The target is the divalent-cation tolerance protein CutA from Pseudomonadota.

Target sequence: MVEEADEPVFIYTTFATREAAAQVGGQLVEERVAACVNIYPGMVSIYSWEGTLEQAEEVGMLVKTRRARAEEAVAALERLHPYDTPAVLVIPTSGGSDNYRRWIKAMTEPAAEPPAAMEPGSESGPDGP

Starting antibody Fv, numbered sequentially along each chain: VH: QVQLQESGPGLVKPSETLSLTCTVSGFTSEFSQFHWVRQAPGKGLEWLGVIGQYGYTYYNTPFTSRLTISVDTSKNQFSLKLSSVTAADTAVYYCAREKAGALEHWGQGTLVTVSS VL: EIVLTQSPDFQSVTPKEKVTITCRASQSVLRYMHWYQQKPDQSPKLLIKHVSTLESGIPSRFSGSGSGTDFTLTINSLEAEDAATYYCQQSKQKHATFGQGTKLEIK

In silico complex, binder last:
């Protein structure tokens, strides 16, 4: 059984270029707020802007993380994203393979902290397998 | 080991353009971001802007009309240009490499004096 | 813009005492708070990242705590070499900001 805080979530976002998506996605994985990212070039966006139907080529990105890290991942995306108001949407999951969900948890645990002489006042998440 | 070093003229005349280069040695990942931060004599740290390795930039609001940050990946260098300088732009200028929001590596800093 | 306000601005301290420096953010920065030490005529040096993670090579007498808007840097059993100016920095937004600095002097 996977605890609710450890349930996977996707975060969907878009970029103008593949290079921007790769740079931001790589930083999310290095920061460990994401277990991995999937980047989908060749996306066409169609939208209405000031009464005109417009079309643009964009790149989609799907961020795989867990619920406990989602708020931090959204904040990191907004900080790193080249757009002023990027599309950043959290998509819950209703389940998945146990091994894959455990892997997402393991890859999104914070980096190990040095042992403290006394317990700090801050809390970390629960220990995982 | 990552090392950063600022270089450029130490003296710039008022109304001219301040131009600095940060040379990065040692390995950095292609996902690194690099910042410029300055410190006027006796004052605190002031953030100027950031550049990603593929050229995305974001500037501190008061500087958006005067500041340009650029990167030359073939030389492992990134540059700062600040136009129309005044005495208020006299400071030690630092470049720094970011990882996960923290500025982990700093150059030694270079003093730029704006004086006629 | 997220404003970071440190307290105190200055403190004269005795070696071996515990020193606490606070940083208050004008809005939540989650855990995107970092601490730097700057000695005279030197570049800033990262001490602590993401609230409480010590950077490699930093002595264990340094610790950090907090979340959201209220953060603390603690030096447990101060040493003479810790005389410096300390800065907090947030990376919640694209526009990074620094606190105004806290200068520690040895009595």
């Amino acid at each position: 059984m996977v605890e609710e805080a450890d349930e996977p979530v996707f975060i969907y976002t878009t970029f103008a270029t593949r290079e921007a998506a790769a740079q931001v996605g790589g930083q999310l994985v290095e920061e460990r707020v994401a277990a991995c990212v999937n980047i989908y070039p060749g996306m066409v966006s169609i939208y209405s802007w000031e009464g005109t139907l417009e079309q643009a080529e964009e790149v989609g990105m799907l961020v795989k993380t867990r619920r406990a890290r989602a708020e931090e991942a959204v904040a990191a995306l907004e900080r790193l994203h080249p757009y002023d108001t990027p599309a950043v949407l959290v998509i819950p999951t209703s389940g998945g393979s146990d091994n894959y969900r455990r892997w997402i948890k393991a890859m999104t645990e914070p980096a190990a902290e040095p042992p403290a002489a006394m317990e700090p006042g801050s809390e970390s998440g629960p220990d995982g397998p | 080991q990552v090392q950063l070093q600022e270089s450029g003229p130490g003296l710039v005349k008022p109304s001219e353009t301040l131009s600095l280069t940060c040379t990065v040695s040692g390995f950095t990942s292609e996902f690194s971001q690099f910042h410029w931060v300055r410190q006027a004599p006796g004052k605190g740290l002031e953030w100027l802007g950031v550049i990603g390795q593929y050229g995305y930039t974001y500037y501190n609001t008061p500087f958006t009309s005067r500041l340009t940050i650029s990167v030359d990946t073939s030389k492992n260098q990134f540059s700062l240009k600040l136009s129309s300088v005044t005495a208020a732009d006299t400071a030690v200028y630092y470049c720094a490499r970011e990882k996960a929001g923290a500025l982990e590596h700093w150059g030694q800093g270079t003093l730029v004096t704006v004086s006629s | 813009e997220i404003v970071l306000t440190q307290s105190p601005d200055f403190q004269s301290v005795t070696p071996k005492e515990k020193v606490t420096i606070t940083c208050r953010a004008s809005q939540s920065v989650l855990r995107y708070m970092h601490w730097y030490q700057q000695k005279p005529d030197q570049s800033p040096k990262l001490l602590i990242k993401h609230v409480s993670t010590l950077e490699s090579g930093i002595p264990s007498r340094f610790s950090g705590s907090g979340s959201g808007t209220d953060f603390t840097l603690t030096i447990n059993s101060l040493e003479a070499e810790d005389a410096a100016t300390y800065y907090c920095q947030q990376s919640k937004q694209k526009h990074a900001t620094f606190g105004q600095g806290t200068k520690l002097e040895i009595k």

All structures and binding outcomes here come from computed predictions, not measurements.

## Trial 1

Light-chain S91, in CDR-L3, hydrogen-bonds through its backbone to target R79. Does the swap S91Y compromise predicted binding relative to the starting design, the first baseline?

Result: No, it is a predicted improvement, and the variant becomes the baseline. Light-chain Y91 keeps the backbone bond and also rests against target R79. The ring probably gives the long arginine side chain a surface that serine is too small to offer.

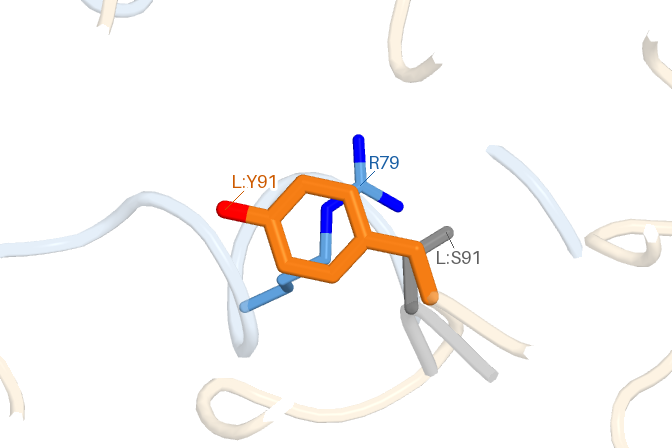
Light-chain S91Y beside target R79, with the old side chain gray, the new one orange and the target blue. Here and below, any dashes link polar atoms that lie close in one sampled model; the discussion ignores those that don't recur across predictions.

## Trial 2

Heavy-chain E98, in CDR-H3, sits near the like-charged target E31, while light-chain Q93, in CDR-L3, grazes target R79. Is there reason to worry about binding with E98L/Q93D?

Result: Yes, binding is predicted to worsen, so the baseline stays. The antibody docks differently, with heavy-chain L98 against target E78 and light-chain D93 still grazing target R79. Heavy-chain E98 forms a salt bridge with that arginine in the starting design, so its charge may be useful, though neither swap is tested alone.

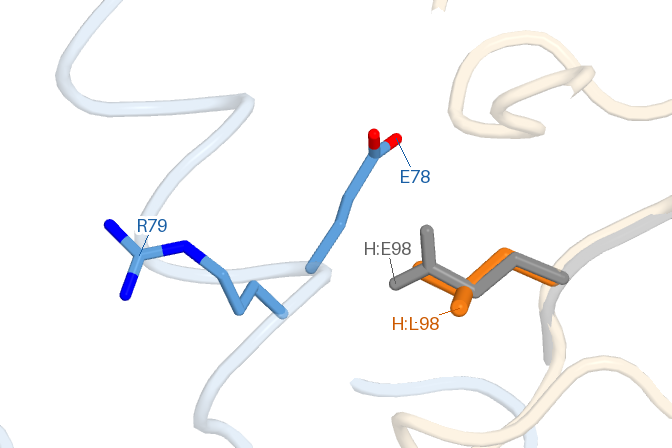
Heavy-chain E98L near target E78 and R79, with the old binder laid onto the new pose.

## Trial 3

Heavy-chain E30 in CDR-H1 and Q53 in CDR-H2 both just reach target Q23. If the E30K/Q53R variant were made, would it lose grip on the target?

Result: Yes, its predicted grip loosens greatly, and the swaps are dropped. Both new side chains only brush target Q23, and heavy-chain Q33 loses its packing against target Q27. The shift toward positive charge may play a part, but the contacts do not explain so large a loss.

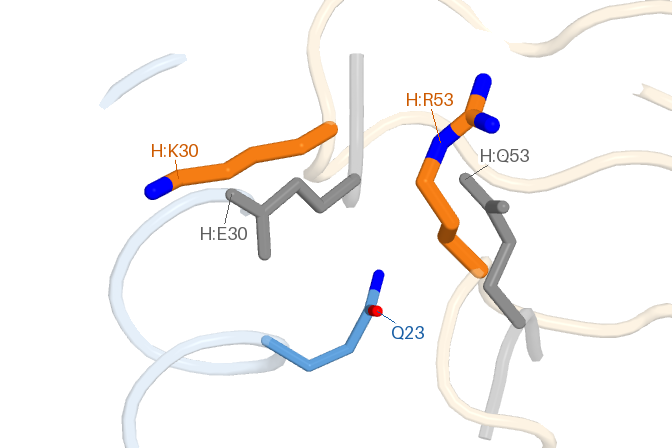
Heavy-chain E30K/Q53R with target Q23.

## Trial 4

Light-chain Y32, in CDR-L1, lies against target E72 and hydrogen-bonds to its backbone, while light-chain Y91 holds target R79. Which is predicted to bind more strongly, Y32D/Y91F or the baseline?

Result: The baseline, by a wide predicted margin. The variant cannot be placed reliably, so its contacts are unknown. Aspartate removes a ring and would bring negative charge near target E31 and E72, a plausible penalty, though the hydroxyl lost from light-chain Y91 may also count.

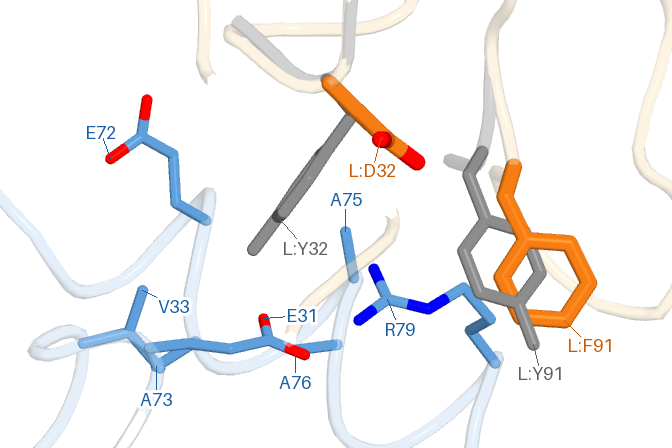
Light-chain Y32D/Y91F laid onto the earlier pose, near target E31, E72 and R79.

## Trial 5

In CDR-L3, light-chain Y91 and K94 both lean on target R79, and the lysine also hydrogen-bonds to the backbone of target H81. Does Y91F/K94H compromise binding relative to the baseline?

Result: Yes, predicted binding suffers severely, with no dependable pose, and the baseline stands. Histidine is shorter than lysine and may fail to reach the target backbone. However, light-chain Y91F is shared with the previous trial, so the missing hydroxyl is also a suspect.

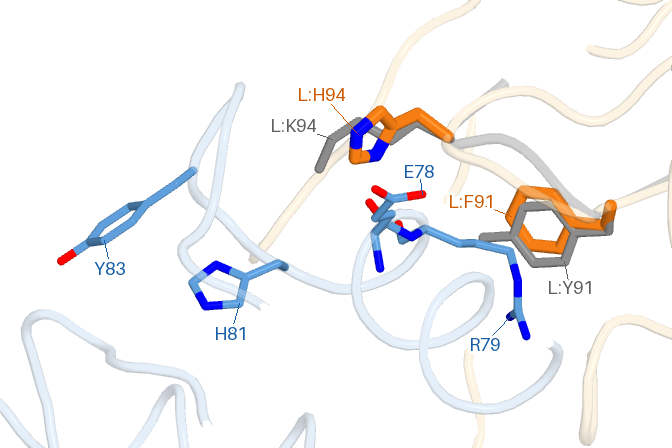
Light-chain Y91F/K94H with target E78, R79, H81 and Y83.

## Trial 6

Heavy-chain S29, in CDR-H1, lightly touches target E30, and heavy-chain G101, in CDR-H3, grazes target E31. Should S29Y/G101A raise concern about binding?

Result: Yes, binding is expected to weaken, and the pair is not kept. Heavy-chain Y29 finds no stable contact, while heavy-chain A101 takes over from its neighbor A100 in packing against target E31. The bulky tyrosine may fit poorly where serine sat, but this trial cannot separate the swaps.

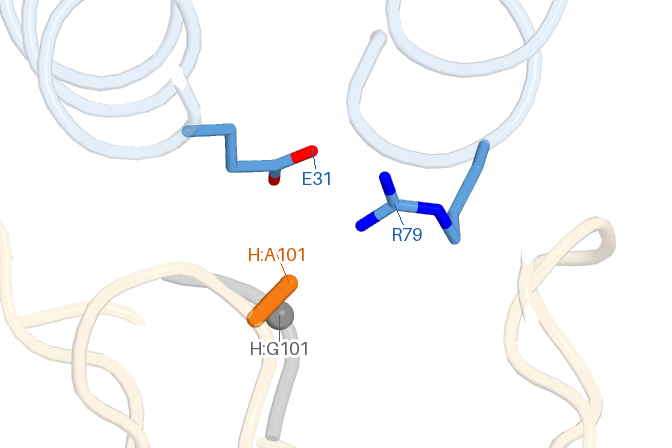
Heavy-chain G101A with target E31 and R79.

## Trial 7

Heavy-chain Y56, in CDR-H2, skims target Q23, and heavy-chain A100, in CDR-H3, rests on target E31. Would a Y56L/A100S variant lose grip?

Result: Yes, its modelled grip loosens, so the baseline is retained. Heavy-chain L56 packs against target Q23 and P82, and heavy-chain S100 hydrogen-bonds to the backbone of target E30. Meanwhile, heavy-chain F31 loses its packing against target Q23 and E30, suggesting that the new contacts come at the expense of fit elsewhere.

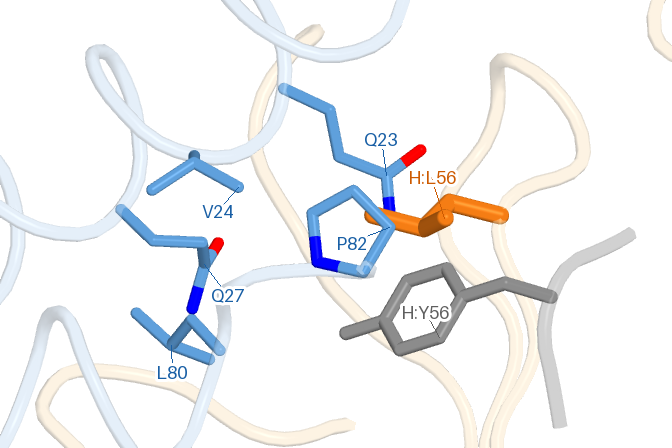
Heavy-chain Y56L among target residues including Q23, Q27 and P82.

## Trial 8

Heavy-chain G101 just reaches target E31, while light-chain Y32 lies against target E72 and bonds to its backbone. Rank G101H/Y32F against the baseline: which is predicted to bind more strongly?

Result: The baseline is predicted to be far stronger, and the variant has no trustworthy pose. Histidine may crowd a space that suits glycine, and phenylalanine lacks tyrosine's hydrogen-bonding hydroxyl. Either change, or both, could be responsible.

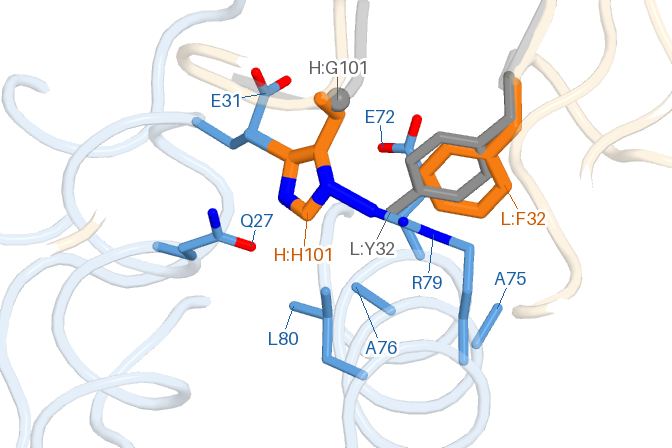
Heavy-chain G101H and light-chain Y32F near target E31, E72 and R79.

## Trial 9

Heavy-chain S29 makes only a glancing contact with target E30. Does S29K compromise binding relative to the baseline?

Result: Yes, predicted binding falls sharply, and the swap is discarded. Despite the nearby acid, lysine makes no lasting target contact. Heavy-chain F31 also loses its packing against target E30, as does heavy-chain A100 against target E31. Together with the tyrosine variant, this suggests that a large side chain here disturbs how the loops sit on the target helix.

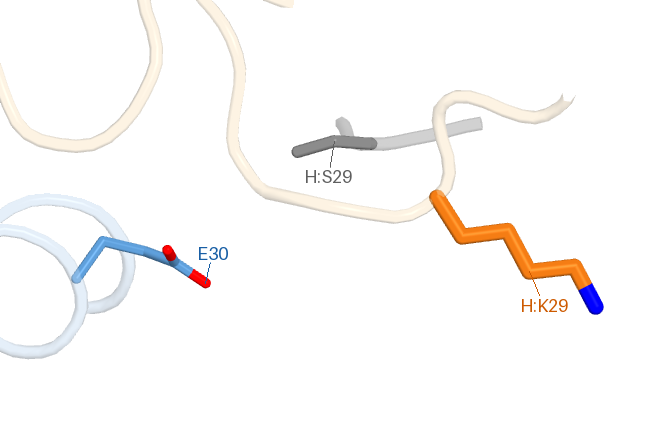
Heavy-chain S29K with target E30.

## Trial 10

Heavy-chain G52, in CDR-H2, brushes target Q23, and heavy-chain G101 brushes target E31. Is G52N/G101A a reason to worry about binding?

Result: No, it is predicted to enhance binding, and both swaps enter the baseline. Heavy-chain N52 settles against target Q23, heavy-chain A101 lightly touches target E31 and R79, and light-chain Y32 gains a hydrogen bond to target E31. Replacing the glycines may fill gaps or steady the loops, though neither swap can take sole credit. Alanine's presence here also points toward heavy-chain S29Y as the problem in trial 6.

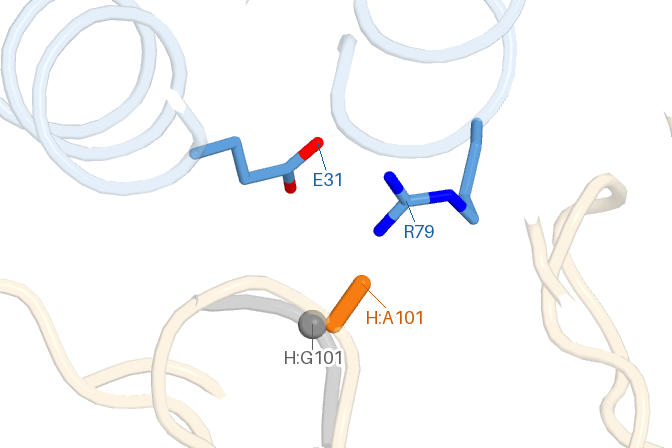
Heavy-chain G101A beside target E31 and R79.

## Trial 11

In CDR-H2, heavy-chain Q53 now hydrogen-bonds to target Q23, and heavy-chain Y54 lies across target E19 and Q23. If Q53R/Y54L were made, would it lose grip?

Result: No, its predicted grip tightens, making it the new baseline. Heavy-chain L54 covers the same residues, heavy-chain R53 only grazes target Q23, and light-chain Y32 gains packing against target R79. Leucine may fit this helix better, or arginine may complement the acidic target at a distance. Since the arginine is acceptable here, heavy-chain E30K becomes the likelier cause of the loss in trial 3, although the surrounding residues differ.

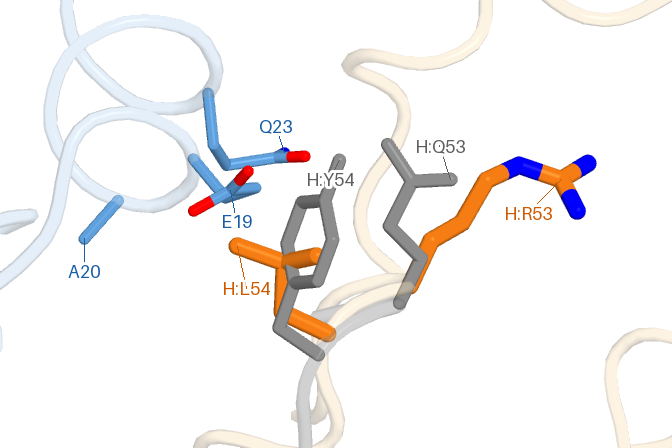
Heavy-chain Q53R/Y54L with target E19, A20 and Q23.

## Trial 12

Heavy-chain S32, in CDR-H1, has only marginal contact with target Q23. Does S32A compromise binding relative to the baseline?

Result: No, predicted binding roughly matches the baseline, which stays. Alanine is just as marginal at target Q23, so the serine hydroxyl probably contributes little. Light-chain Y32 loses its packing against target R79 at no evident cost.

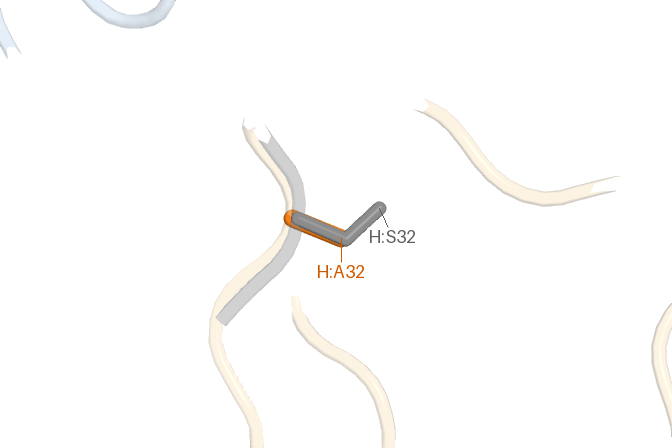
Heavy-chain S32A, with no target residue close enough to be drawn.

## Trial 13

Heavy-chain A100 sits against target E31. Should A100E raise concern about binding?

Result: No, it seems to leave predicted binding alone, and the baseline is unchanged. The glutamate only skims target E30 and E31, perhaps avoiding their like charges. Light-chain Y32 loses its hydrogen bond to target E31 and its packing against target R79, so the contacts do not explain the even outcome.

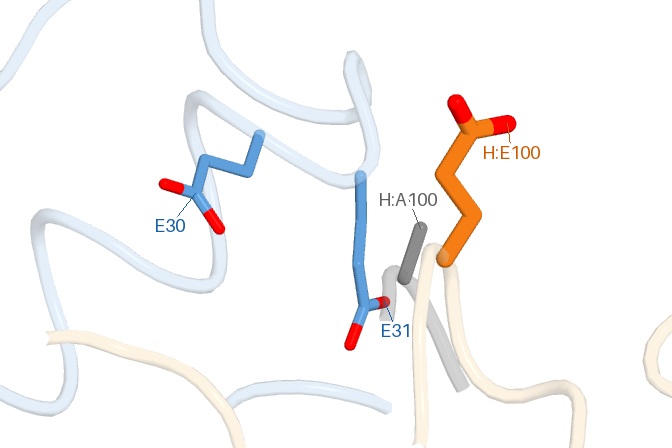
Heavy-chain A100E with target E30 and E31.

## Trial 14

In CDR-L1, light-chain L30 rests on target E71 and E72. Light-chain Y32 packs against target E72 and R79 and hydrogen-bonds to target E31 and the E72 backbone. Which is predicted to bind more strongly, L30A/Y32I or the baseline?

Result: The baseline is predicted to be stronger and is kept. Light-chain A30 has no consistent contact, and light-chain I32 merely brushes target R79. The smaller side chains probably cost this loop its hold, with both packing and hydrogen bonds gone.

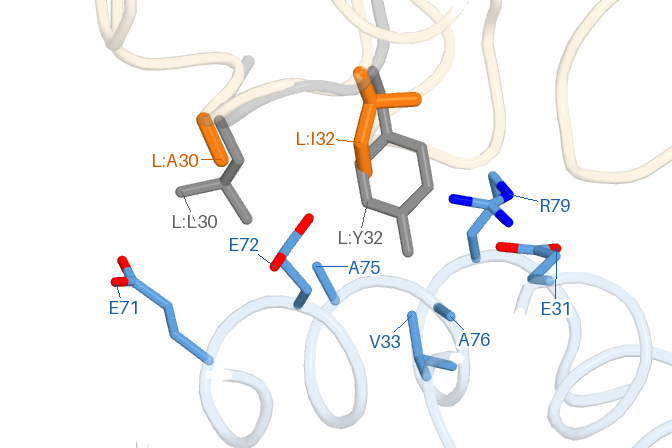
Light-chain L30A/Y32I near target E31, E71, E72 and R79.

## Trial 15

Heavy-chain F31, in CDR-H1, lies along target Q23, G26 and E30, and its backbone hydrogen-bonds to that glutamine. Would an F31I variant lose grip?

Result: No, its predicted grip stays about the same, and the swap is not adopted. Isoleucine keeps those contacts and adds target Q27. Target E30 loses its hydrogen bond with heavy-chain S29, but gains packing from heavy-chain K99 and A100 and a bond to the latter's backbone. Hydrophobic bulk seems to suffice here without a ring.

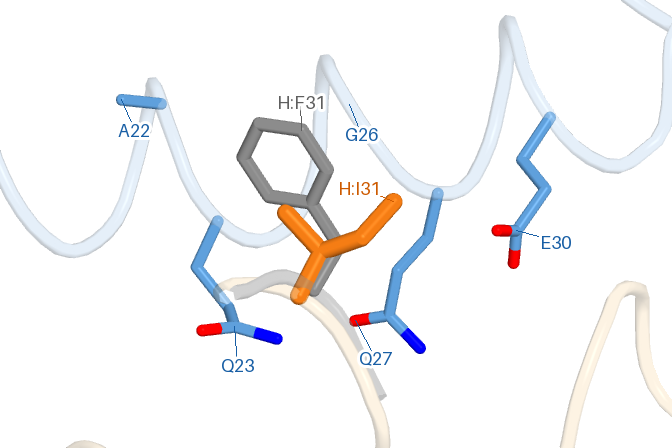
Heavy-chain F31I with target A22, Q23, G26, Q27 and E30.

## Trial 16

Heavy-chain Y56 now nestles against target A20 and P82. Rank Y56F against the baseline: which is predicted to bind more strongly?

Result: Neither; they look about equivalent in the predictions, so the baseline stays. Phenylalanine keeps the packing against target P82 but not A20, and light-chain Y32 no longer presses on target R79. The ring appears to serve adequately without its hydroxyl.

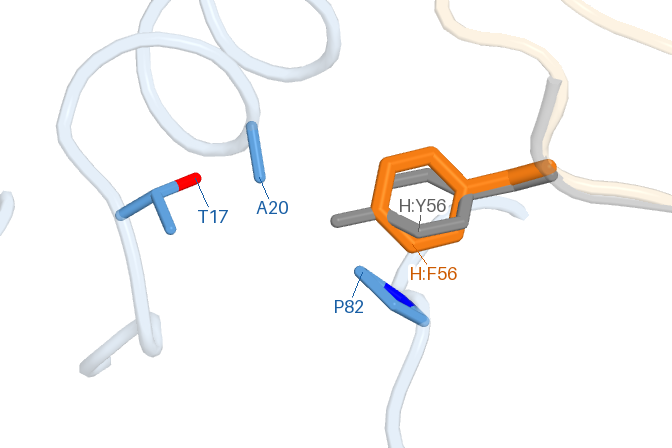
Heavy-chain Y56F with target T17, A20 and P82.

## What this target wants

The best design is the trial 11 variant, carrying light-chain S91Y and heavy-chain G52N/Q53R/Y54L/G101A. It is predicted to bind far better than the start, with a confidently modelled interface.

Final sequence: VH: QVQLQESGPGLVKPSETLSLTCTVSGFTSEFSQFHWVRQAPGKGLEWLGVINRLGYTYYNTPFTSRLTISVDTSKNQFSLKLSSVTAADTAVYYCAREKAAALEHWGQGTLVTVSS VL: EIVLTQSPDFQSVTPKEKVTITCRASQSVLRYMHWYQQKPDQSPKLLIKHVSTLESGIPSRFSGSGSGTDFTLTINSLEAEDAATYYCQQYKQKHATFGQGTKLEIK

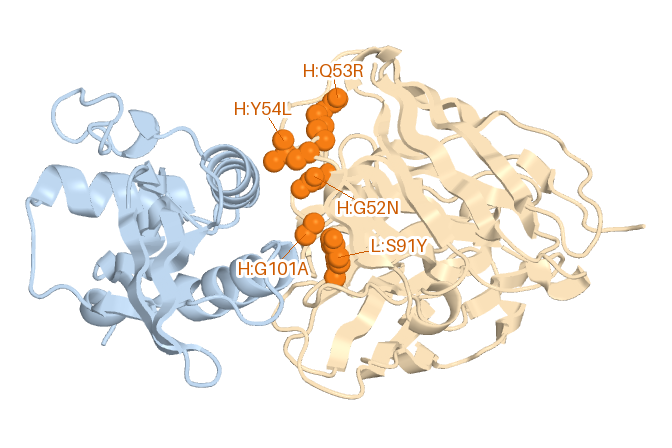
The whole final complex, with the target pale blue, the binder pale orange and side chains that differ from the start as orange spheres.

On the light chain, the predictions favor tyrosines at 32 and 91, which together supply packing and hydrogen bonds around target E31, E72 and R79. Only light-chain S91Y is isolated as a gain. Light-chain L30 and K94 also appear worth keeping, for their reach to target E71 and E72 and to the H81 backbone, respectively.

On the heavy chain, the predictions favor hydrophobic bulk at 31, with N52, R53 and L54 around target Q23. A ring at heavy-chain 56 appears to suit target P82, and small residues seem preferred at heavy-chain 29 and 101. Heavy-chain 32 and 100 tolerate some change.

The clearest thing to avoid is lysine at heavy-chain 29, even with a target acid nearby. Paired swaps also argue, less directly, against replacing heavy-chain E30 or E98, or removing the hydroxyl from light-chain Y32 or Y91.